Nanobody mutations against a bacterial glutaredoxin domain-containing protein

Target sequence: MVYLLFTYPNCPNCESLKDSLSSRGIEYEELDLTRKESRQRIREFLQVLKRDESGGIILPTLIIKEGEEVKAVLNSREEFEQWWPSKE

Starting nanobody: QVQLVESGGGLVQAGGSLRLSCAASGYPFGILLIGWFRQAPGKEREGVAAMFIPIDKTLYADSVKGRFTISRDKGKNTVYLQMDSLKPEDTATYYCAADFLTEDDDDYIQWGQGTQVTVSS

The site on this glutaredoxin domain-containing protein combined helical Arg39, Ile42 and Arg43 with loop residues including Tyr8, Pro9, Leu33, Thr34 and several from Leu46 to Leu59. All structures and binding effects here were computed, not measured. Nanobody numbering is sequential, and every mutation was made in the nanobody, on the best design so far, called the baseline.

The first mutant, p.Leu33Tyr, p.Phe52Tyr and p.Leu101Phe, was predicted to bind worse than the start. Neither could be placed reliably on the target, so no contacts explained the result.

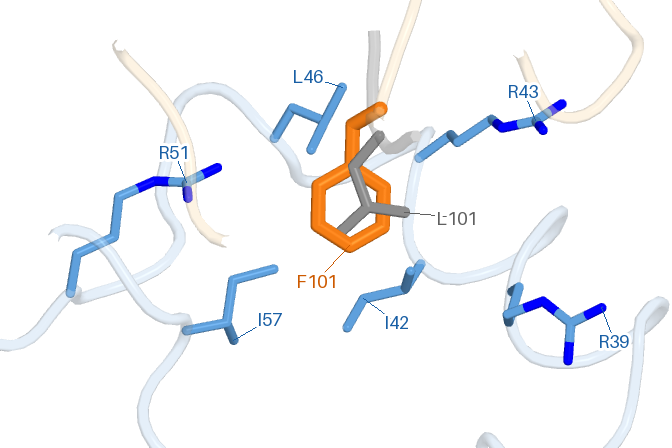
Mutation p.Leu101Phe, with the old side chain gray, the new one orange, and target residues including Ile42 and Leu46 blue. Only one of the repeated predictions is pictured each time, with dashes for its possible hydrogen bonds; the text follows the consensus of the predictions, so the two can differ.

In CDR3, p.Asp99Glu, p.Asp105Glu and p.Tyr108His were computed to be unfavorable. They lengthened two acids and shrank a ring, but the binding mode remained uncertain, and the start stayed the baseline.

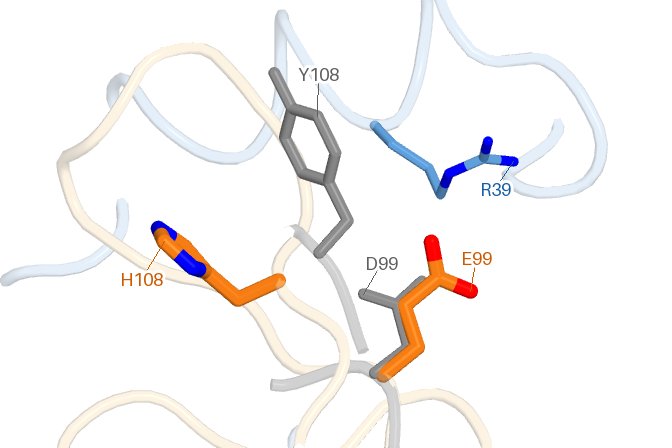
Mutations p.Asp99Glu and p.Tyr108His with target Arg39, the old binder superposed on the new pose.

Together, p.Pro54Arg, p.Lys57Tyr and p.Thr102Gly were predicted to improve binding, and a credible pose emerged. In CDR2, Arg54 formed a salt bridge with target Asp52, and Tyr57 lay against target Pro9 and Thr34. In CDR3, the Gly102 backbone hydrogen-bonded to target Arg51. Charge pairing, ring packing and backbone freedom may all have helped. This became the baseline.

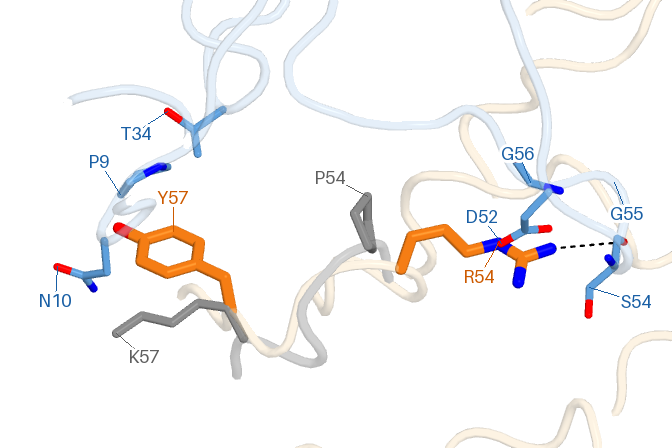
Mutations p.Pro54Arg and p.Lys57Tyr with target Pro9, Thr34 and Asp52.

Combining p.Leu32Arg, p.Asp105Ala and p.Tyr108His was predicted to be severely damaging, and left no dependable pose. Binder Leu32 had rested against target Leu33 and Arg39, and binder Tyr108 against target Arg43. Adding a positive charge and removing an acid probably suited this basic surface poorly.

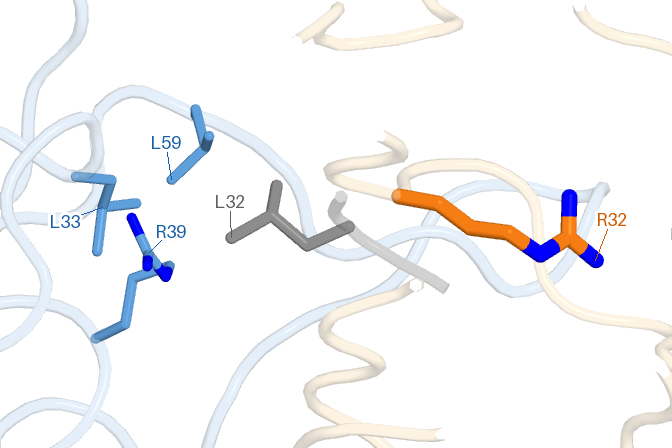
Mutation p.Leu32Arg with target Leu33, Arg39 and Leu59.

The mutant p.Arg54Met, p.Tyr57Glu and p.Glu103Pro was predicted to destabilize the complex. Its placement was uncertain, plausibly because it lacked both the charge that paired with target Asp52 and the ring that covered target Pro9 and Thr34.

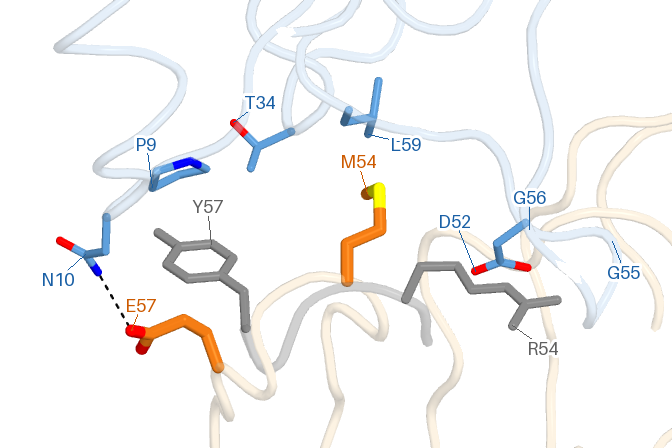
Mutations p.Arg54Met and p.Tyr57Glu with target Pro9, Thr34 and Asp52.

With p.Ile55Phe and p.Asp99Glu, the nanobody was predicted to bind far better, and both were carried forward. Binder Ile55 had met only target Tyr8, whereas phenylalanine also reached target Pro9, Leu33, Thr34 and Leu59, suggesting that a broad ring better covered this largely nonpolar patch. Binder Glu99 kept the salt bridge to target Arg39, while binder Asp105 took over the one to Arg43. Binder Phe52 gained contact with target Arg39, although binder Tyr108 lost its backbone hydrogen bond to Arg43. The two mutations' contributions could not be separated.

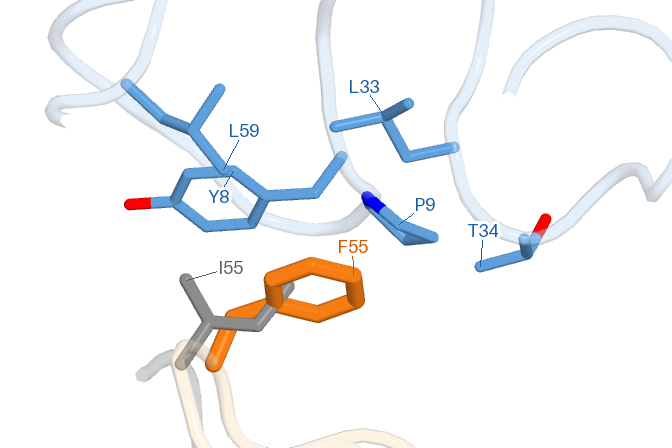
Mutation p.Ile55Phe with target Tyr8, Pro9, Leu33, Thr34 and Leu59.

Introducing p.Gly30Arg, p.Leu33Phe and p.Leu59Val was predicted to impair binding greatly. Binder Phe33 engaged target Arg39 more than leucine had, but the backbone hydrogen bond from binder Gly30 to target Ser54 disappeared, as did the bridge from binder Asp105 to target Arg43. Glycine may have allowed a CDR1 conformation that arginine disfavored.

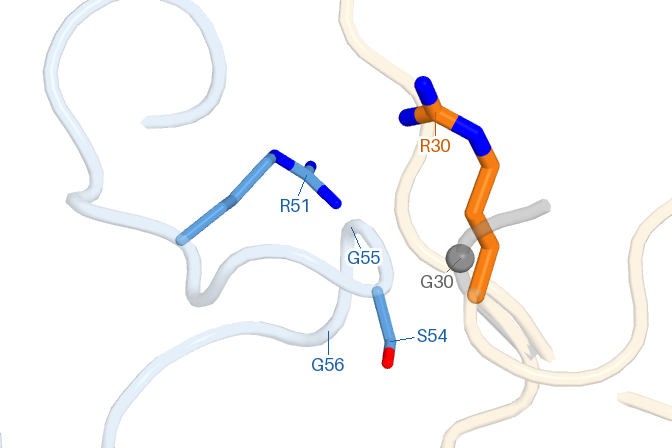
Mutation p.Gly30Arg with target Arg51, Ser54, Gly55 and Gly56.

The pair p.Glu103Ala and p.Tyr108Trp was predicted to be tolerated, with essentially no change, so the baseline stood. Binder position 103 lost a backbone hydrogen bond to target Gln47, while tryptophan leaned on target Arg43 as tyrosine had.

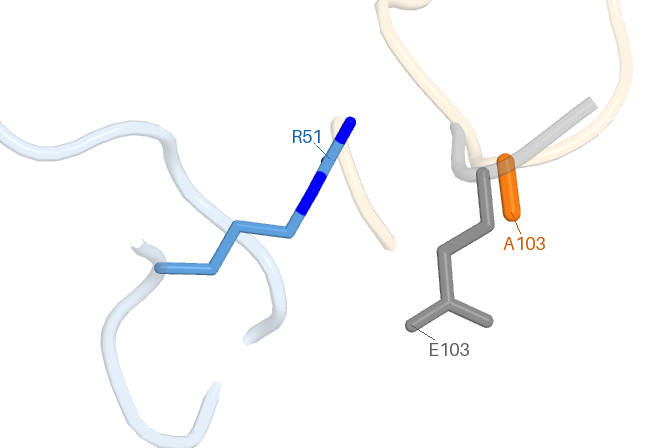
Mutation p.Glu103Ala with target Arg51.

The aromatic set p.Leu32Phe, p.Leu101Phe and p.Tyr108Trp was predicted to stabilize the complex and became the baseline. In CDR1, Phe32 kept leucine's contact with target Arg39 and added target Leu33 and Leu59. In CDR3, Phe101 retained target Ile42, Arg43, Leu46 and Ile57 and added Arg39, while Trp108 stayed on target Arg43. Rings can lie against both aliphatic and arginine side chains, which may have outweighed the packing lost by binder Phe29 and Phe55. Phe101 had also appeared in the unfavorable first mutant, in different company.

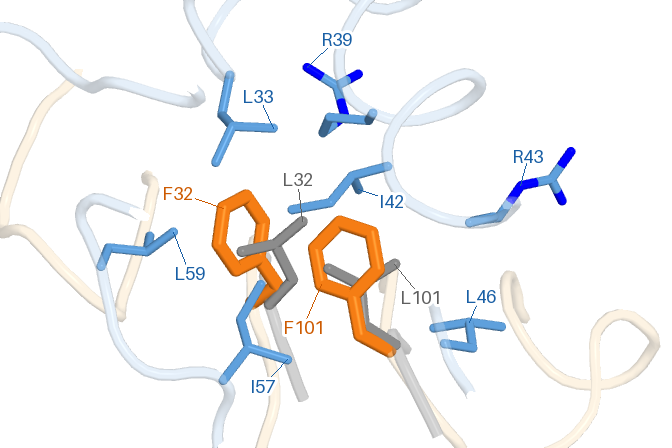
Mutations p.Leu101Phe and p.Leu32Phe with target Leu33, Arg39, Ile42 and Leu46.

The mutant p.Phe29Tyr, p.Phe32Trp and p.Arg54Leu was computed to be unfavorable. Leucine could not keep the salt bridge to target Asp52. Binder Trp32 reached target Ile42 and Ile57 while binder Phe101 lost target Arg39 and Ile42, as though the rings competed for space.

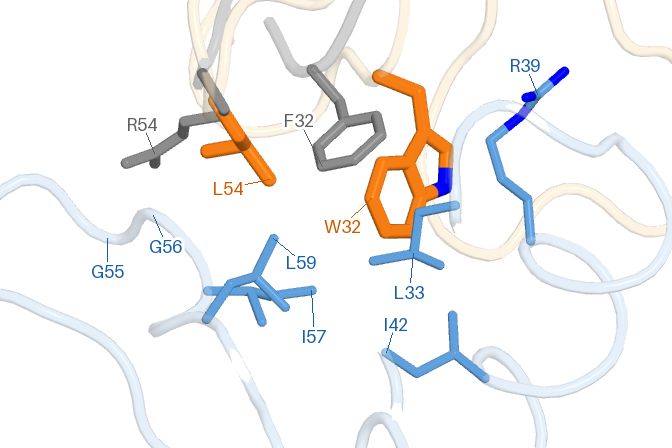
Mutations p.Phe32Trp and p.Arg54Leu with target Arg39, Ile42 and Ile57.

A nanobody carrying p.Leu33Gln, p.Tyr57Ser and p.Glu103Lys was predicted to bind far worse. Glutamine only grazed target Arg39, serine gave up tyrosine's packing against target Pro9 and Thr34, and the backbone hydrogen bond to target Gln47 was lost. Reduced nonpolar contact and a lysine near target Arg51 were both plausible costs.

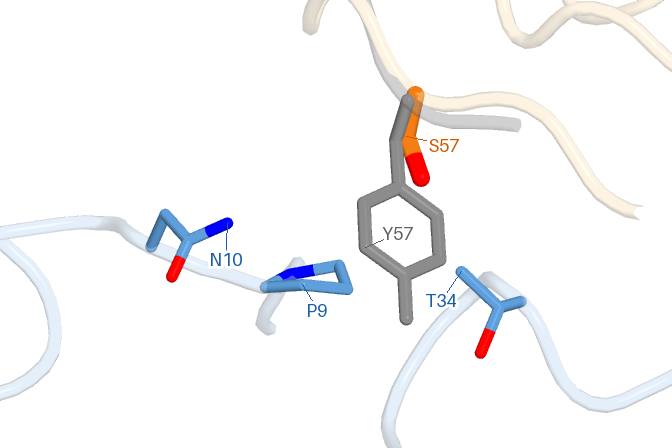
Mutation p.Tyr57Ser with target Pro9, Asn10 and Thr34.

Mutations p.Phe52Tyr, p.Phe101Trp and p.Asp104Pro were predicted to destabilize the complex markedly. Binder Tyr52 gained hydrogen bonds to target Thr34 and Arg39, and proline settled against target Leu46. However, binder Trp101 lost target Arg39 and Arg43, the backbone bonds from binder positions 101 and 102 to target Arg51 broke, and binder Asp105 lost its salt bridge. The larger ring or the rigid proline may have displaced CDR3.

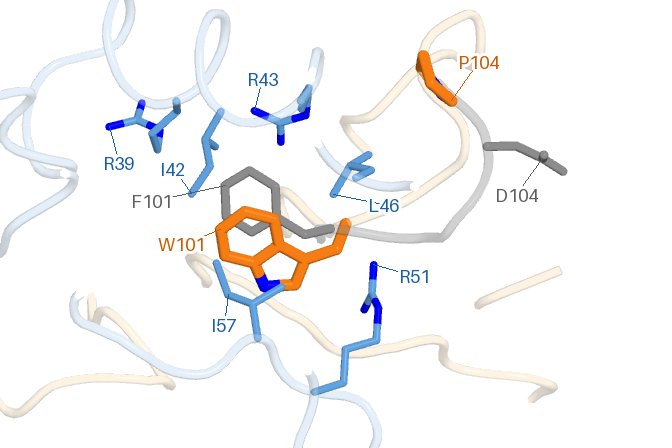
Mutations p.Phe101Trp and p.Asp104Pro with target Ile42, Leu46 and Arg51.

The double mutation p.Phe55Leu and p.Phe101Leu was predicted to impair binding. Binder Leu55 held only target Tyr8. Binder Leu101 kept its backbone bond to target Arg51 but packed against Ile42 alone, less than it had in an earlier baseline. Hydrophobicity without the rings' breadth seemed insufficient here.

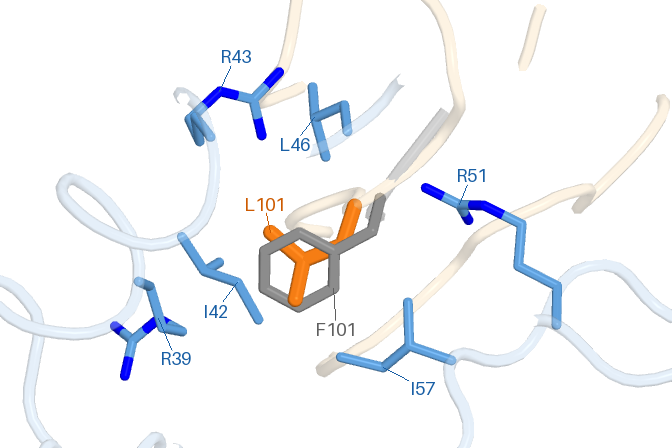
Mutation p.Phe101Leu with target Arg39, Ile42, Arg43 and Leu46.

The combination p.Phe55Met, p.Leu59Val and p.Gly102Ser was computed to be highly unfavorable. Methionine kept target Tyr8 but lost Pro9 and Thr34, and valine gave up a marginal contact with target Thr34. Binder Ser102 lacked the backbone bond to target Arg51, perhaps because that geometry favored glycine.

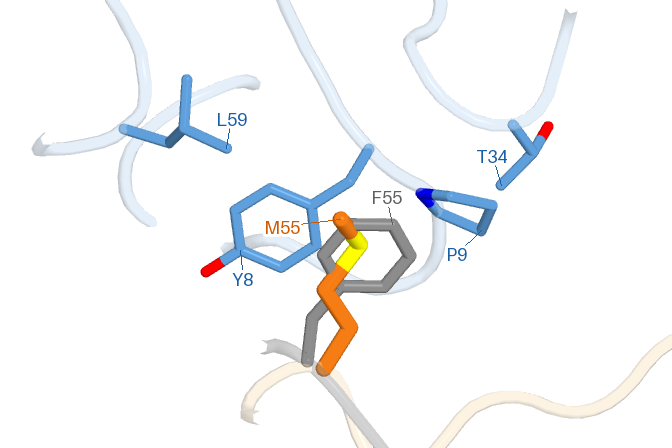
Mutation p.Phe55Met with target Tyr8, Pro9, Thr34 and Leu59.

Neutralizing two CDR3 acids through p.Glu99Thr and p.Asp105Asn was predicted to be very damaging. The salt bridges to target Arg39 and Arg43 vanished, along with some packing elsewhere. Asparagine is nearly the shape of aspartate, so the missing charge was a likely cause.

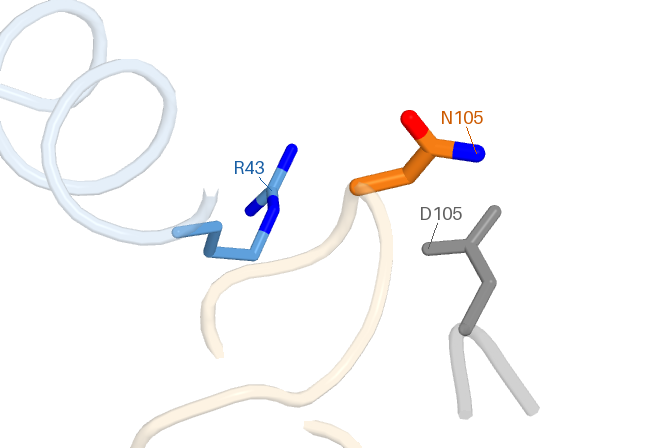
Mutation p.Asp105Asn with target Arg43, the old binder superposed on the new pose.

With p.Phe32Ser, p.Phe52Pro and p.Phe55Leu, the nanobody was predicted to bind much worse and could no longer be positioned with confidence. The replaced rings had together covered target Tyr8, Pro9, Leu33, Thr34, Arg39 and Leu59, probably anchoring CDR1 and CDR2.

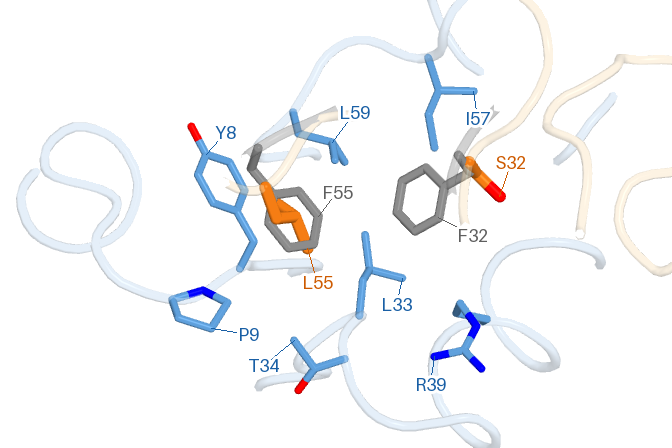
Mutations p.Phe55Leu and p.Phe32Ser with target Tyr8, Leu33 and Arg39, the mutant superposed on the earlier pose.

Mutations p.Phe55Val, p.Tyr57Leu and p.Asp104Met were predicted to impair binding severely. Valine retained only target Tyr8 and leucine only target Pro9, so neither covered Thr34 as the rings had. Methionine, like the aspartate before it, merely brushed target Leu46, which suggested that the cost lay mainly in CDR2.

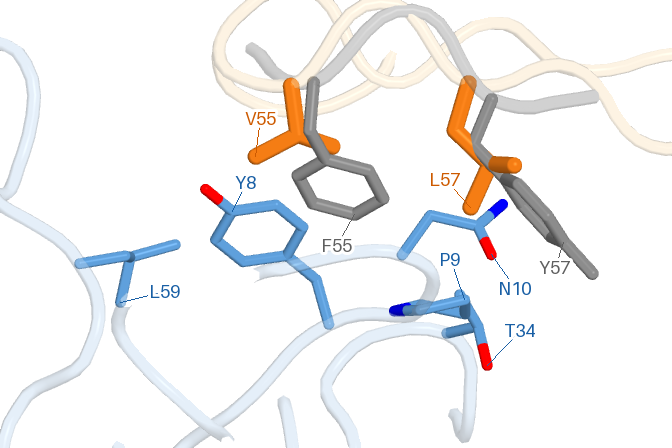
Mutations p.Phe55Val and p.Tyr57Leu with target Tyr8, Pro9 and Thr34.

The mutant p.Leu33Glu, p.Phe101Gln and p.Asp104Val was computed to be strongly unfavorable and had no trustworthy pose. Binder Leu33 had lain against target Arg39, and binder Phe101 among target Ile42, Leu46 and Ile57. Polar replacements presumably could not supply that packing.

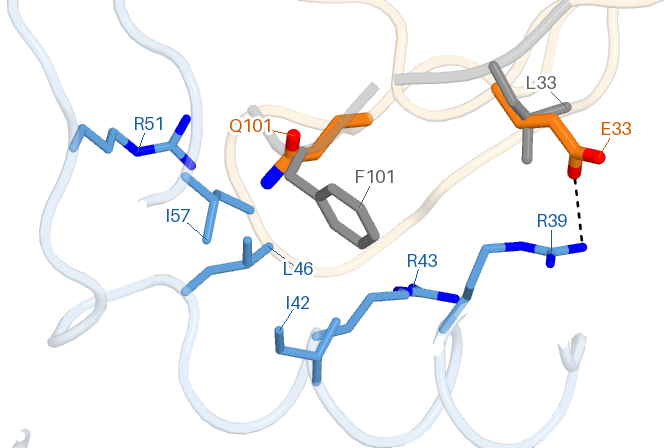
Mutations p.Phe101Gln and p.Leu33Glu with target Arg39, Ile42, Leu46 and Ile57.

The best design carried p.Leu32Phe, p.Pro54Arg, p.Ile55Phe, p.Lys57Tyr, p.Asp99Glu, p.Leu101Phe, p.Thr102Gly and p.Tyr108Trp. It had a confidently modelled interface and was predicted to bind far better than the start.

Final nanobody: QVQLVESGGGLVQAGGSLRLSCAASGYPFGIFLIGWFRQAPGKEREGVAAMFIRFDYTLYADSVKGRFTISRDKGKNTVYLQMDSLKPEDTATYYCAAEFFGEDDDDWIQWGQGTQVTVSS

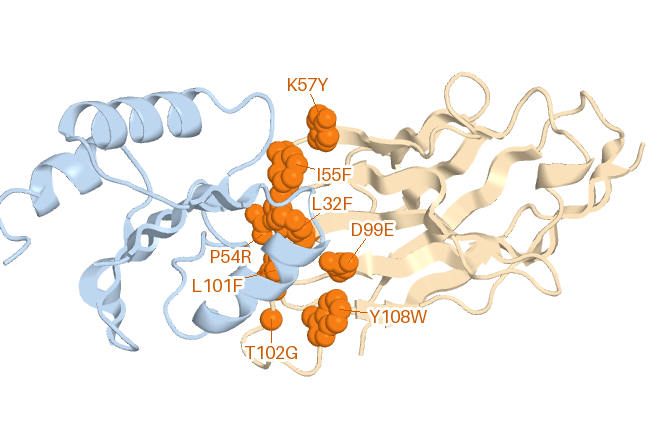
The final complex, with the target pale blue, the binder pale orange, and side chains that differ from the start as orange spheres.

The predictions favored aromatic packing supported by complementary charges. On the binder, that meant Phe55 and Tyr57 over the target's Tyr8, Pro9 and Thr34 patch, Phe101 against target Ile42, Leu46 and Ile57, and Phe32, Leu33 and Phe52 around target Arg39. They also favored acids at binder positions 99 and 105 facing target Arg39 and Arg43, arginine at 54 facing target Asp52, and glycine at 102 for the backbone bond to target Arg51. Either tyrosine or tryptophan appeared acceptable at binder position 108.

Because mutations came in groups, these individual preferences remained inferences. The predictions argued against smaller or non-aromatic replacements for the binder's central rings, neutralizing its salt bridges, and substituting its Gly30 or Gly102. Nor did they reward size alone, since mutants with tryptophan at binder position 32 or 101 were predicted to bind worse than the baseline with phenylalanine at both.